Target, an HD domain-containing protein from Fibrobacteraceae: MLSFADAYKIAANVHNGQQDKAGEPYIDFLQNVADYLKNKGETEEVQTLAILQDLTTGATKKTADEIVALGVPAETVDLIEKMTYHKNQSWIDEYSCKLMAQGVPAEEATYESREKDFVRFVETLKENPVAAKAKSAILNVLLEEKYIRRQERRELKTQFRLKKYKAAIEALGV

Starting design, a 70-residue minibinder: SAEEFERRLKELVQKTLAYALGRRDGSADAELDRLFREIEEILRATPAVRFHAADVRRFVDLRVTGAADD

Structure prediction before any mutation:
């Protein structure tokens, strides 16, 4: 099993030069997610998955094969891939049309449909408690005031993003 | 029925979106305008359906520009 220390080294290297929403190194954000899990008494396995879960973000940089080559076990890479959200734009468009047919304005219909697609995605993770806990932790940390720019708090886009995160946390139920 | 008419309208909206996303040259404006007018005519003929023509145009615009993307 990959240790947390070794996983941290891999993630720090891959995310080198990337910043979080607070303008700090992206690895520090992932460490905050791991700390959130540690403070809840979650296992090292969950903390390790949390530090690794965004290795596939921006897929043009790292493939599953490249991540395995970095020393991440294939079973863990498979789980990271399952935890990577890929929006179903066709479904989102169809659901948006359904809402607009009910009189919902286009912008609200779009945001609600994006929320529903994301919730459908996180529900697929519930059969794996380790993945569900890691995903729930990163969403909870993203709700912290530090990661929400003050000037953006009143924007409709931001309000729907936070609502989406809260709905996903509730759906995960961990 | 209103439900079947709503389905046909949704199909036309999605067809209009597909056209808008796939064609972005000068001739696209005339054909896109024609598709929106067809939608508007159907909406005018079916007051039970709650679609609004302005919202259909806004929906297509959001998707083409990516304005609602994260």
């Amino acid at each position: 099993m990959l240790s947390f220390a070794d996983a941290y080294k891999i993630a720090a290297n891959v995310h080198n030069g990337q910043q979080d929403k607070a303008g700090e190194p992206y690895i520090d954000f992932l460490q905050n997610v791991a700390d959130y899990l540690k403070n809840k008494g979650e296992t090292e396995e969950v903390q390790t998955l949390a530090i690794l879960q965004d290795l596939t973000t921006g897929a043009t940089k790292k493939t599953a094969d490249e991540i395995v080559a970095l020393g991440v076990p294939a079973e863990t890479v498979d789980l990271i891939e399952k935890m990577t959200y890929h929006k179903n734009q066709s479904w989102i468009d169809e659901y948006s049309c359904k809402l607009m047919a009910q009189g919902v304005p286009a912008e609200e219909a779009t945001y609600e449909s994006r929320e529903k697609d994301f919730v459908r995605f996180v529900e697929t993770l519930k059969e794996n408690p380790v993945a569900a806990k890691a995903k729930s932790a990163i969403l909870n940390v993203l709700l912290e005031e530090k990661y929400i720019r003050r000037q953006e708090r009143r924007e409709l886009k931001t309000q729907f993003r936070l609502k989406k995160y809260k709905a996903a946390i509730e759906a995960l139920g961990v | 029925s209103a439900e079947e008419f709503e389905r046909r309208l949704k199909e036309l909206v999605q067809k209009t979106l597909a056209y808008a996303l796939g064609r972005r040259d000068g001739s696209a404006d005339a054909e896109l305008d024609r598709l929106f007018r067809e939608i508007e005519e159907i909406l005018r003929a079916t007051p039970a359906v709650r679609f609004h023509a302005a919202d259909v145009r806004r929906f297509v615009d959001l998707r083409v520009t990516g304005a609602a993307d994260d």

The site is mostly helical. Binder helices 1 and 3 cover a largely nonpolar patch around target Cys97, Met100 and Ala101, flanked by the target's acidic Asp93, Glu94 and Glu107. The binder's tail reaches a basic region made of target Lys87, Arg114, Lys157 and Lys164. However plausible they look, all structures and binding effects here are computed, not measured.

Each variant is built on the best design so far, the incumbent, and compared with it. Residues belong to the binder unless marked as the target's.

The first mutation is Leu9 to Phe in helix 1, where the leucine has no lasting contact with the target. Its predicted effect on binding is an improvement, so it becomes the incumbent. Phe9 rests against target Met100 and Ala101, while Phe5 reaches target Ala101 and Lys10 forms a salt bridge with target Glu94. The larger ring probably helps helix 1 settle onto the nonpolar patch, although Phe51 gives up some contact there.

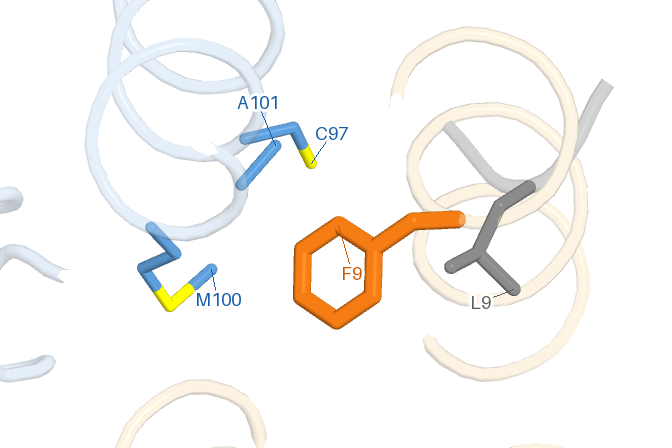
Leu9 to Phe beside target Cys97, Met100 and Ala101, with the old side chain gray, the new one orange and target residues blue. Dashes in these pictures mark polar contacts in a single prediction; the description keeps to bonds found in a majority of the models.

Next, Gln14 to Glu comes with Ile42 to Val. Gln14 in helix 1 grazes target Glu94 and Cys97, and Ile42 in helix 2 is off the interface. The model suggests that the pair greatly hinders recognition of the target. Neither new residue holds a contact, the binder shifts, and Phe9 leaves target Met100 and Ala101 for target Lys98. Charge repulsion or altered packing inside the binder could contribute, but this variant cannot separate them.

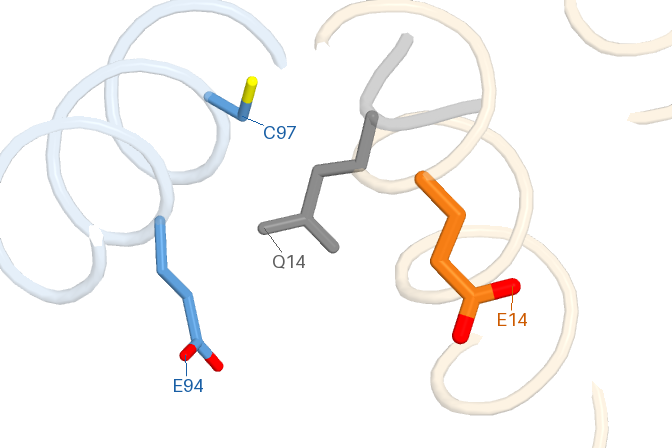
Gln14 to Glu, with target Glu94 and Cys97.

Glu6 to Asn changes a helix 1 residue lying against target Lys98 and Ala101. Upon this mutation, the complex is predicted to form much less readily. Asn6 makes no stable contact, Phe5 loses target Ala101, and Phe9 again slides to target Lys98. The cost may come from this rearrangement of helix 1 more than from the lost charge.

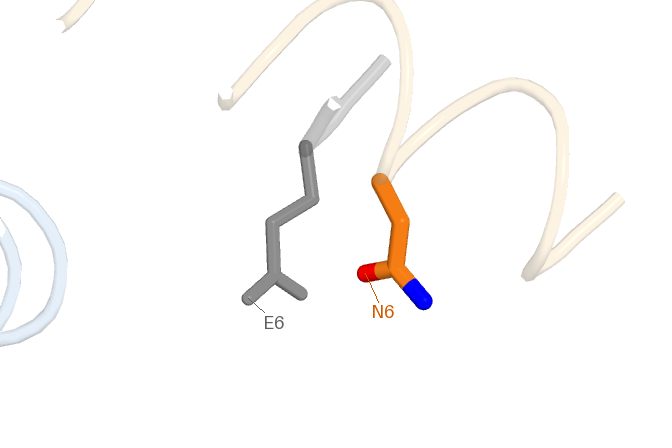
Glu6 to Asn, with the old binder laid onto the new pose and no target residue near enough to draw.

Phe36 to Arg in helix 2 is paired with His52 to Arg in helix 3, and neither original residue engages the target. Versus the incumbent, this variant is predicted to be the stronger binder, and both mutations carry forward. Arg52 hydrogen bonds to the backbone of target Met100, while Arg36 stays off the interface. Arginine's long reach suits an exposed carbonyl, making Arg52 the more obvious explanation, but neither mutation is tested alone.

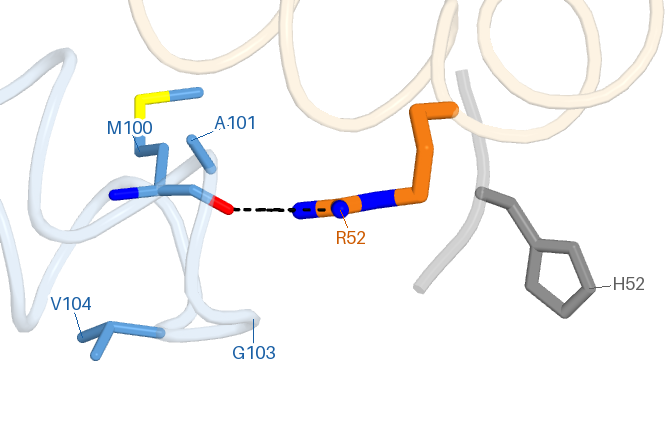
His52 to Arg, with target Met100, Ala101, Gly103 and Val104.

Gln14 to Glu now appears alone, with the glutamine just brushing target Glu94. The variant is expected to keep about the affinity of the incumbent, which stays in place. Glu14 sits near the like charge of target Glu94 at little apparent cost. That casts suspicion on Ile42 to Val or the combination in the earlier pair, though the background has since changed.

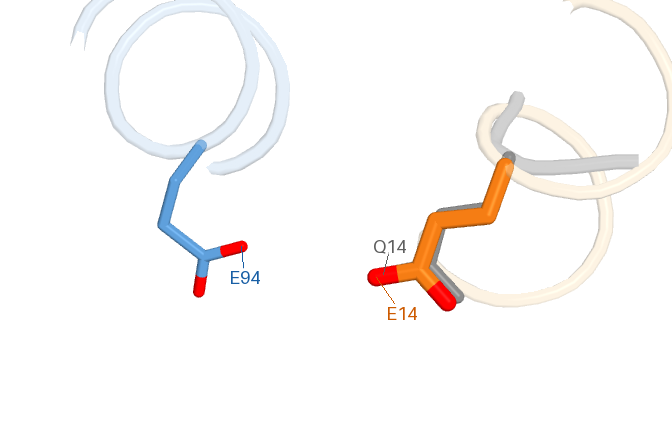
Gln14 to Glu next to target Glu94.

Arg58 to Ala and Phe59 to Leu both fall in helix 3. Arg58 lies on target Ala106 and forms a salt bridge with target Glu107, while Phe59 covers target Ser96 and Met100. The computed effect on binding is a large reduction. Ala58 only skims target Ala106, Leu59 retains just target Met100, and Asp69 in the tail loses target Arg114 and Lys157. Smaller side chains probably leave helix 3 poorly seated, though the blame cannot be divided.

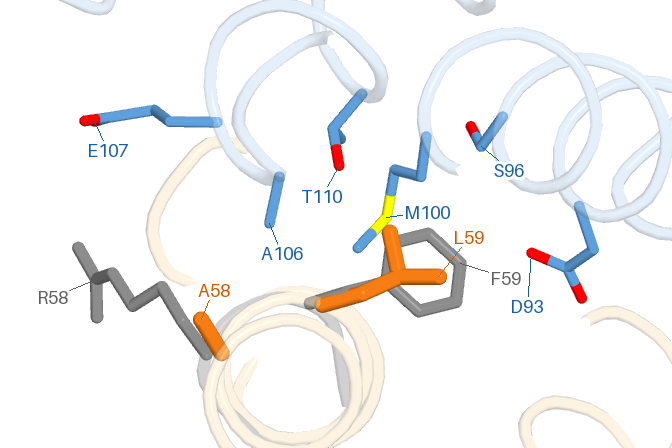
Arg58 to Ala and Phe59 to Leu, with target Ser96, Met100, Ala106 and Glu107 among the residues drawn.

Asp25 to Glu lengthens a helix 1 side chain that has no regular partner on the target. The model suggests that this leaves recognition essentially unaffected, and the incumbent stands. Glu25 finds no partner either, as seems reasonable for a charge-preserving swap outside the interface.

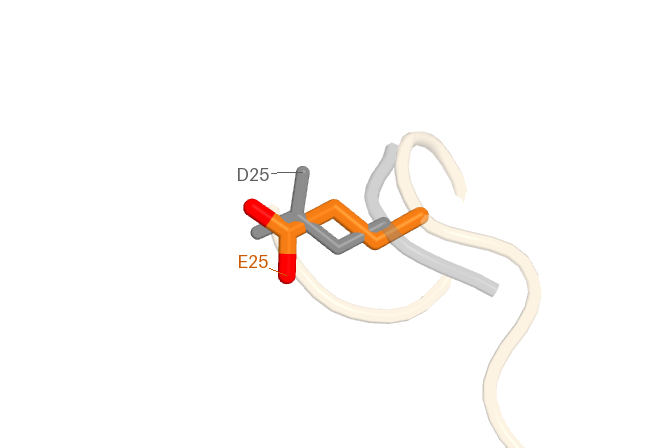
Asp25 to Glu, with no target residue close enough to show.

Phe59 to Ser replaces the ring that covers target Ser96 and Met100. With this mutation, the modelled complex forms less readily. Ser59 still touches target Met100 but not Ser96. Farther away, Ala68 leaves target Tyr111, and Asp69 loses its salt bridges to target Lys87 and Arg114. A bulky hydrophobic group here seems both to cover the target helix and to help position the tail.

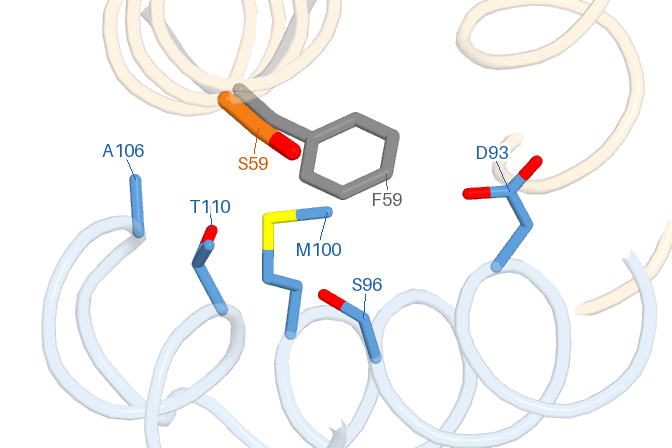
Phe59 to Ser, with target Asp93, Ser96, Met100, Ala106 and Thr110.

Arg63 to Gln alters a helix 3 residue that leans on target Gln89 and forms a salt bridge with target Asp93. Against the incumbent, this variant is predicted to be the weaker binder. Gln63 trades those contacts for a hydrogen bond to target Thr110. A neutral amide apparently cannot make up for the charge pairing.

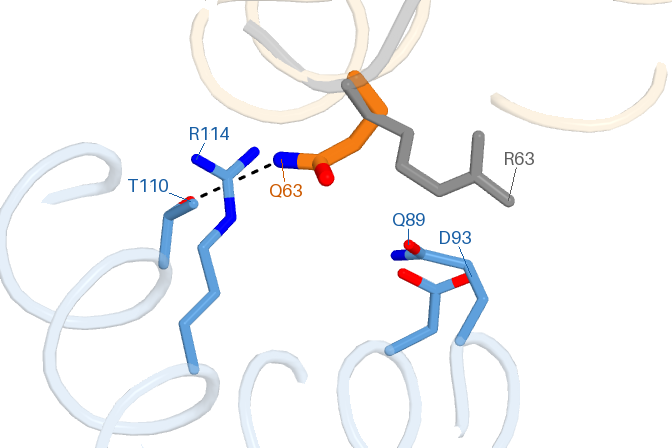
Arg63 to Gln, with target Gln89, Asp93, Thr110 and Arg114.

Phe5 to Asp is combined with Ala68 to Glu. Phe5 in helix 1 touches target Ala101, while Ala68 sits against target Tyr111 and makes a backbone hydrogen bond to target Arg114. The variant is expected to lose affinity. Asp5 drops out of contact, and Glu68 pairs with target Lys87 as Asp69 loses it. The new salt bridge thus seems only to replace an old one while nonpolar contact is lost, and either mutation could be responsible.

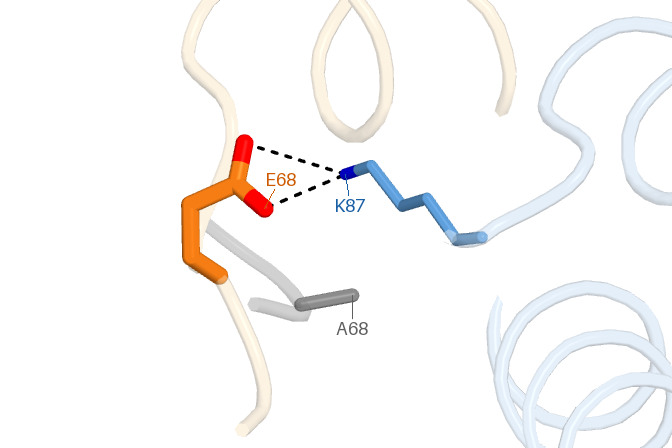
Ala68 to Glu near target Lys87, with the old binder laid onto the new pose.

Phe9 to Leu restores the starting residue where the ring meets target Met100 and Ala101. Judged against the incumbent, the predicted effect is neutral, so Phe9 stays. Leu9 now reaches those same residues, which it does not do in the starting design. With Arg36 and Arg52 present, the pose may no longer depend on the larger side chain.

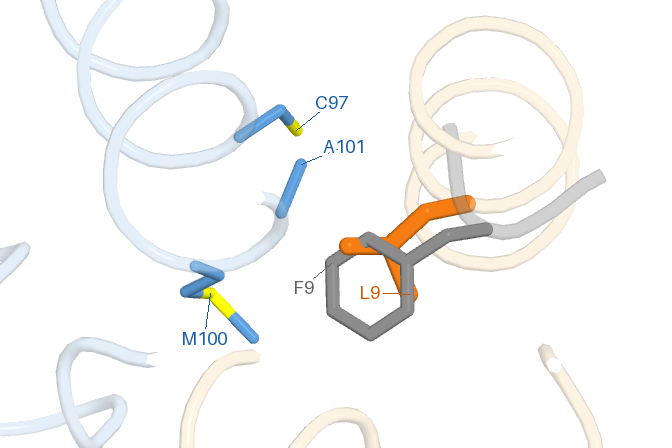
Phe9 to Leu, with target Cys97, Met100 and Ala101.

Arg58 to His and Arg63 to Lys change the residues paired with target Glu107 and Asp93, respectively. The model suggests that together they severely hinder recognition. His58 keeps target Ala106 but loses the salt bridge, whereas Lys63 keeps its salt bridge but loses target Gln89. Asp69 also parts from target Lys87. Histidine is short and mostly uncharged, and lysine lacks arginine's broad guanidinium group, so both may contribute.

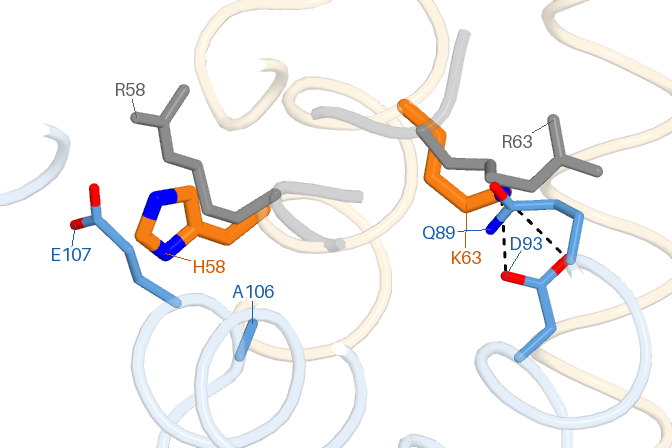
Arg58 to His and Arg63 to Lys, with target Gln89, Asp93, Ala106 and Glu107.

Asp55 to Leu comes with Asp70 to Tyr. Asp55 in helix 3 lightly touches target Met100 and Ala106, while the terminal Asp70 lies against target Arg161 and pairs with target Lys164. Upon these mutations, the complex is predicted to form less readily. Yet Leu55 nestles against target Met100, Pro105 and Ala106, and Tyr70 spreads over target Tyr111, Arg114, Phe160, Arg161 and Lys164. The added packing may not repay the loss of the Asp70 salt bridge and the hydrogen bonds from Arg52 and Asp69.

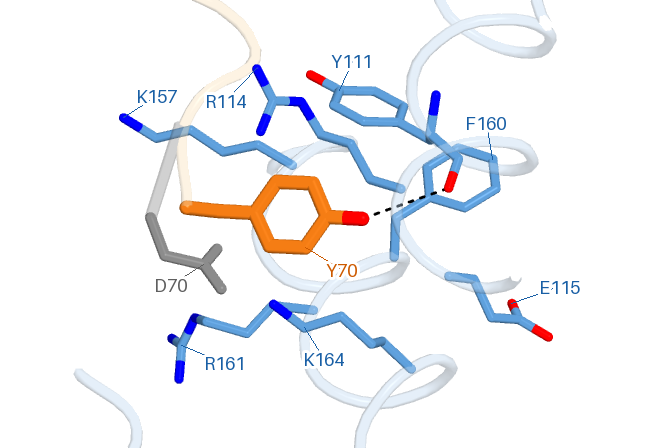
Asp70 to Tyr, with target Tyr111, Arg114, Glu115, Lys157, Phe160, Arg161 and Lys164.

Val13 to Arg changes the helix 1 residue resting on target Cys97. Versus the incumbent, this is predicted to be a far weaker binder. No reliable pose emerges, so there are no new contacts to interpret. A long, charged side chain plausibly cannot fit where valine meets the nonpolar patch.

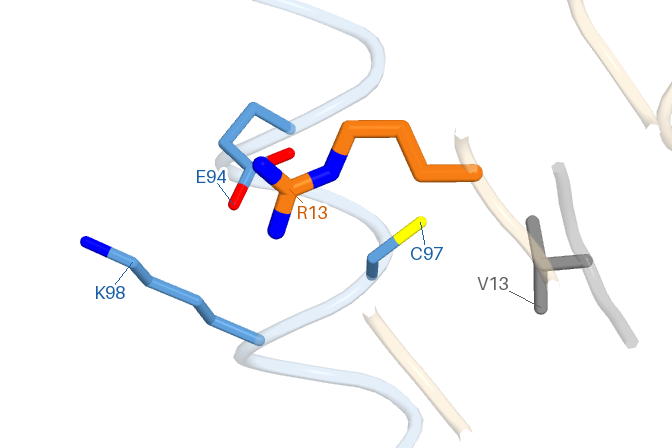
Val13 to Arg, with the variant laid onto the earlier design's pose beside target Glu94, Cys97 and Lys98.

Glu6 to Lys is paired with Leu62 to Ala. Glu6 by now only grazes target Ala101, and Leu62 in helix 3 contacts target Glu107. The variant is expected to roughly match the incumbent's affinity and is not adopted. Lys6 settles on target Ala101, Ala62 loses contact, and Arg58 loses its salt bridge. Fresh packing by Lys10 and Val13 may compensate.

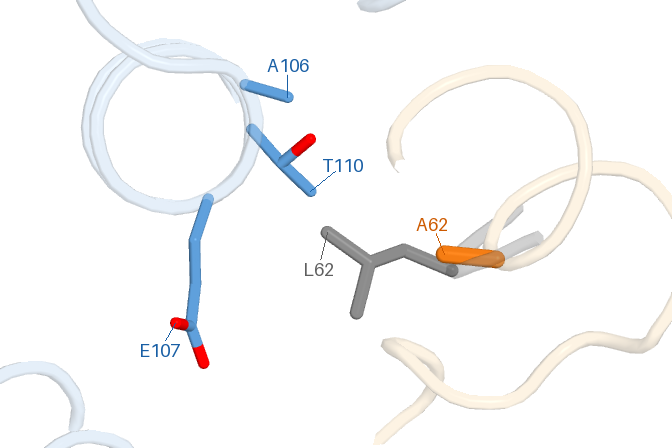
Leu62 to Ala, with target Ala106, Glu107 and Thr110.

Leu62 to Thr and Ala68 to Gln replace residues lying against target Glu107 and Tyr111, respectively. Their computed effect on binding is a reduction. Thr62 holds no contact, Gln68 moves to target Thr110 and Arg114 while keeping its backbone hydrogen bond, and Arg58 leaves target Ala106. Lost nonpolar packing is a possible cause, though neither mutation is isolated.

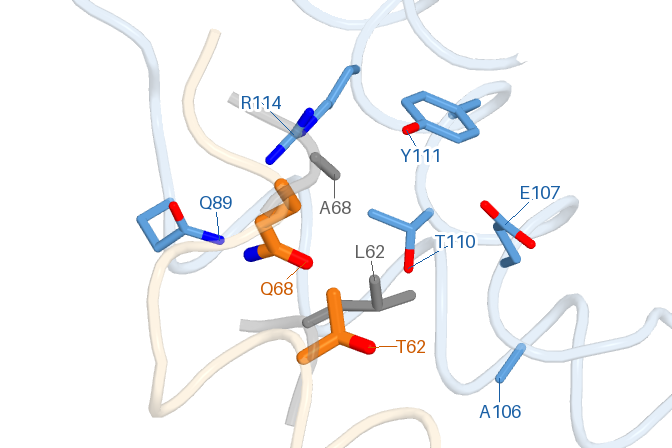
Leu62 to Thr and Ala68 to Gln, with target Gln89, Ala106, Glu107, Thr110, Tyr111 and Arg114.

Ala67 to Glu changes a tail residue in glancing contact with target Tyr111 and Lys157. The model suggests no appreciable change in recognition, and the incumbent remains. Glu67 makes a backbone hydrogen bond to target Lys157 but no salt bridge, which may be why the extra charge adds little.

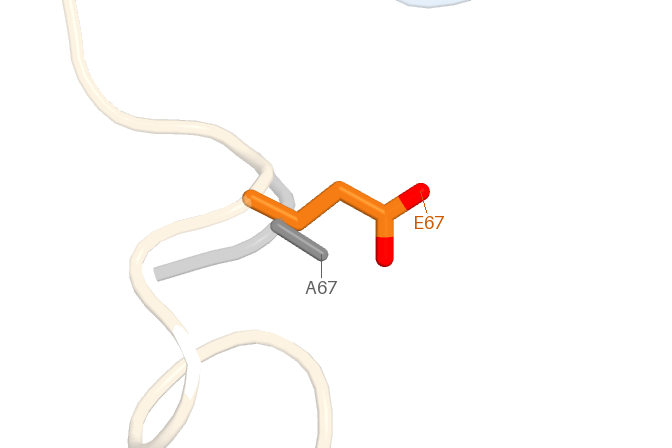
Ala67 to Glu, with no target residue within drawing distance.

The best design overall carries Leu9 to Phe, Phe36 to Arg and His52 to Arg. It is predicted to bind far better than the start, with a confidently modelled interface.

Its sequence is: SAEEFERRFKELVQKTLAYALGRRDGSADAELDRLRREIEEILRATPAVRFRAADVRRFVDLRVTGAADD

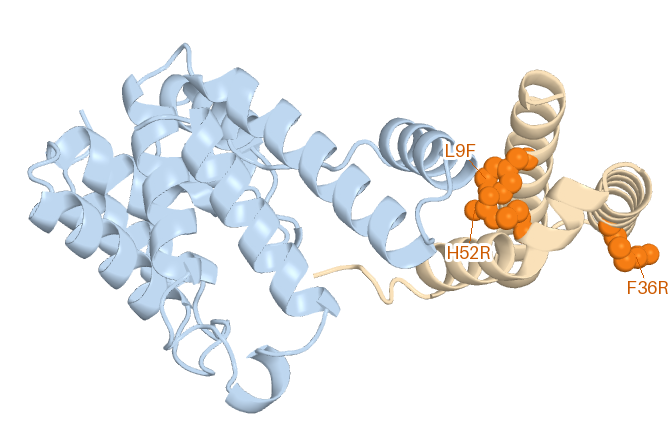
The whole final complex, with the target pale blue, the binder pale orange and side chains that differ from the start as orange spheres.

For this target, the predictions favor a hydrophobic center with matched charges around it. In the center, that means a compact Val13 on target Cys97, an aromatic Phe59 over target Ser96 and Met100, and Phe at position 9 against target Met100 and Ala101, where Leu does as well in the final background. Around it, they favor Arg63 at target Asp93 and, on evidence from paired mutations only, Arg58 near target Glu107 and Arg52 at the backbone of target Met100.

In the tail, the predictions favor a small Ala68 against target Tyr111, followed by acidic Asp69 and Asp70 facing the basic region. Several variants with weaker predicted binding disturb Asp69 without mutating it, so check the tail even after a distant change. Positions 14, 25 and 67 accept Glu without benefit. The changes to avoid are a large charged residue at 13, a small side chain at 59, a neutral amide at 63, Asn at 6, and extra packing gained at the expense of existing salt bridges and hydrogen bonds.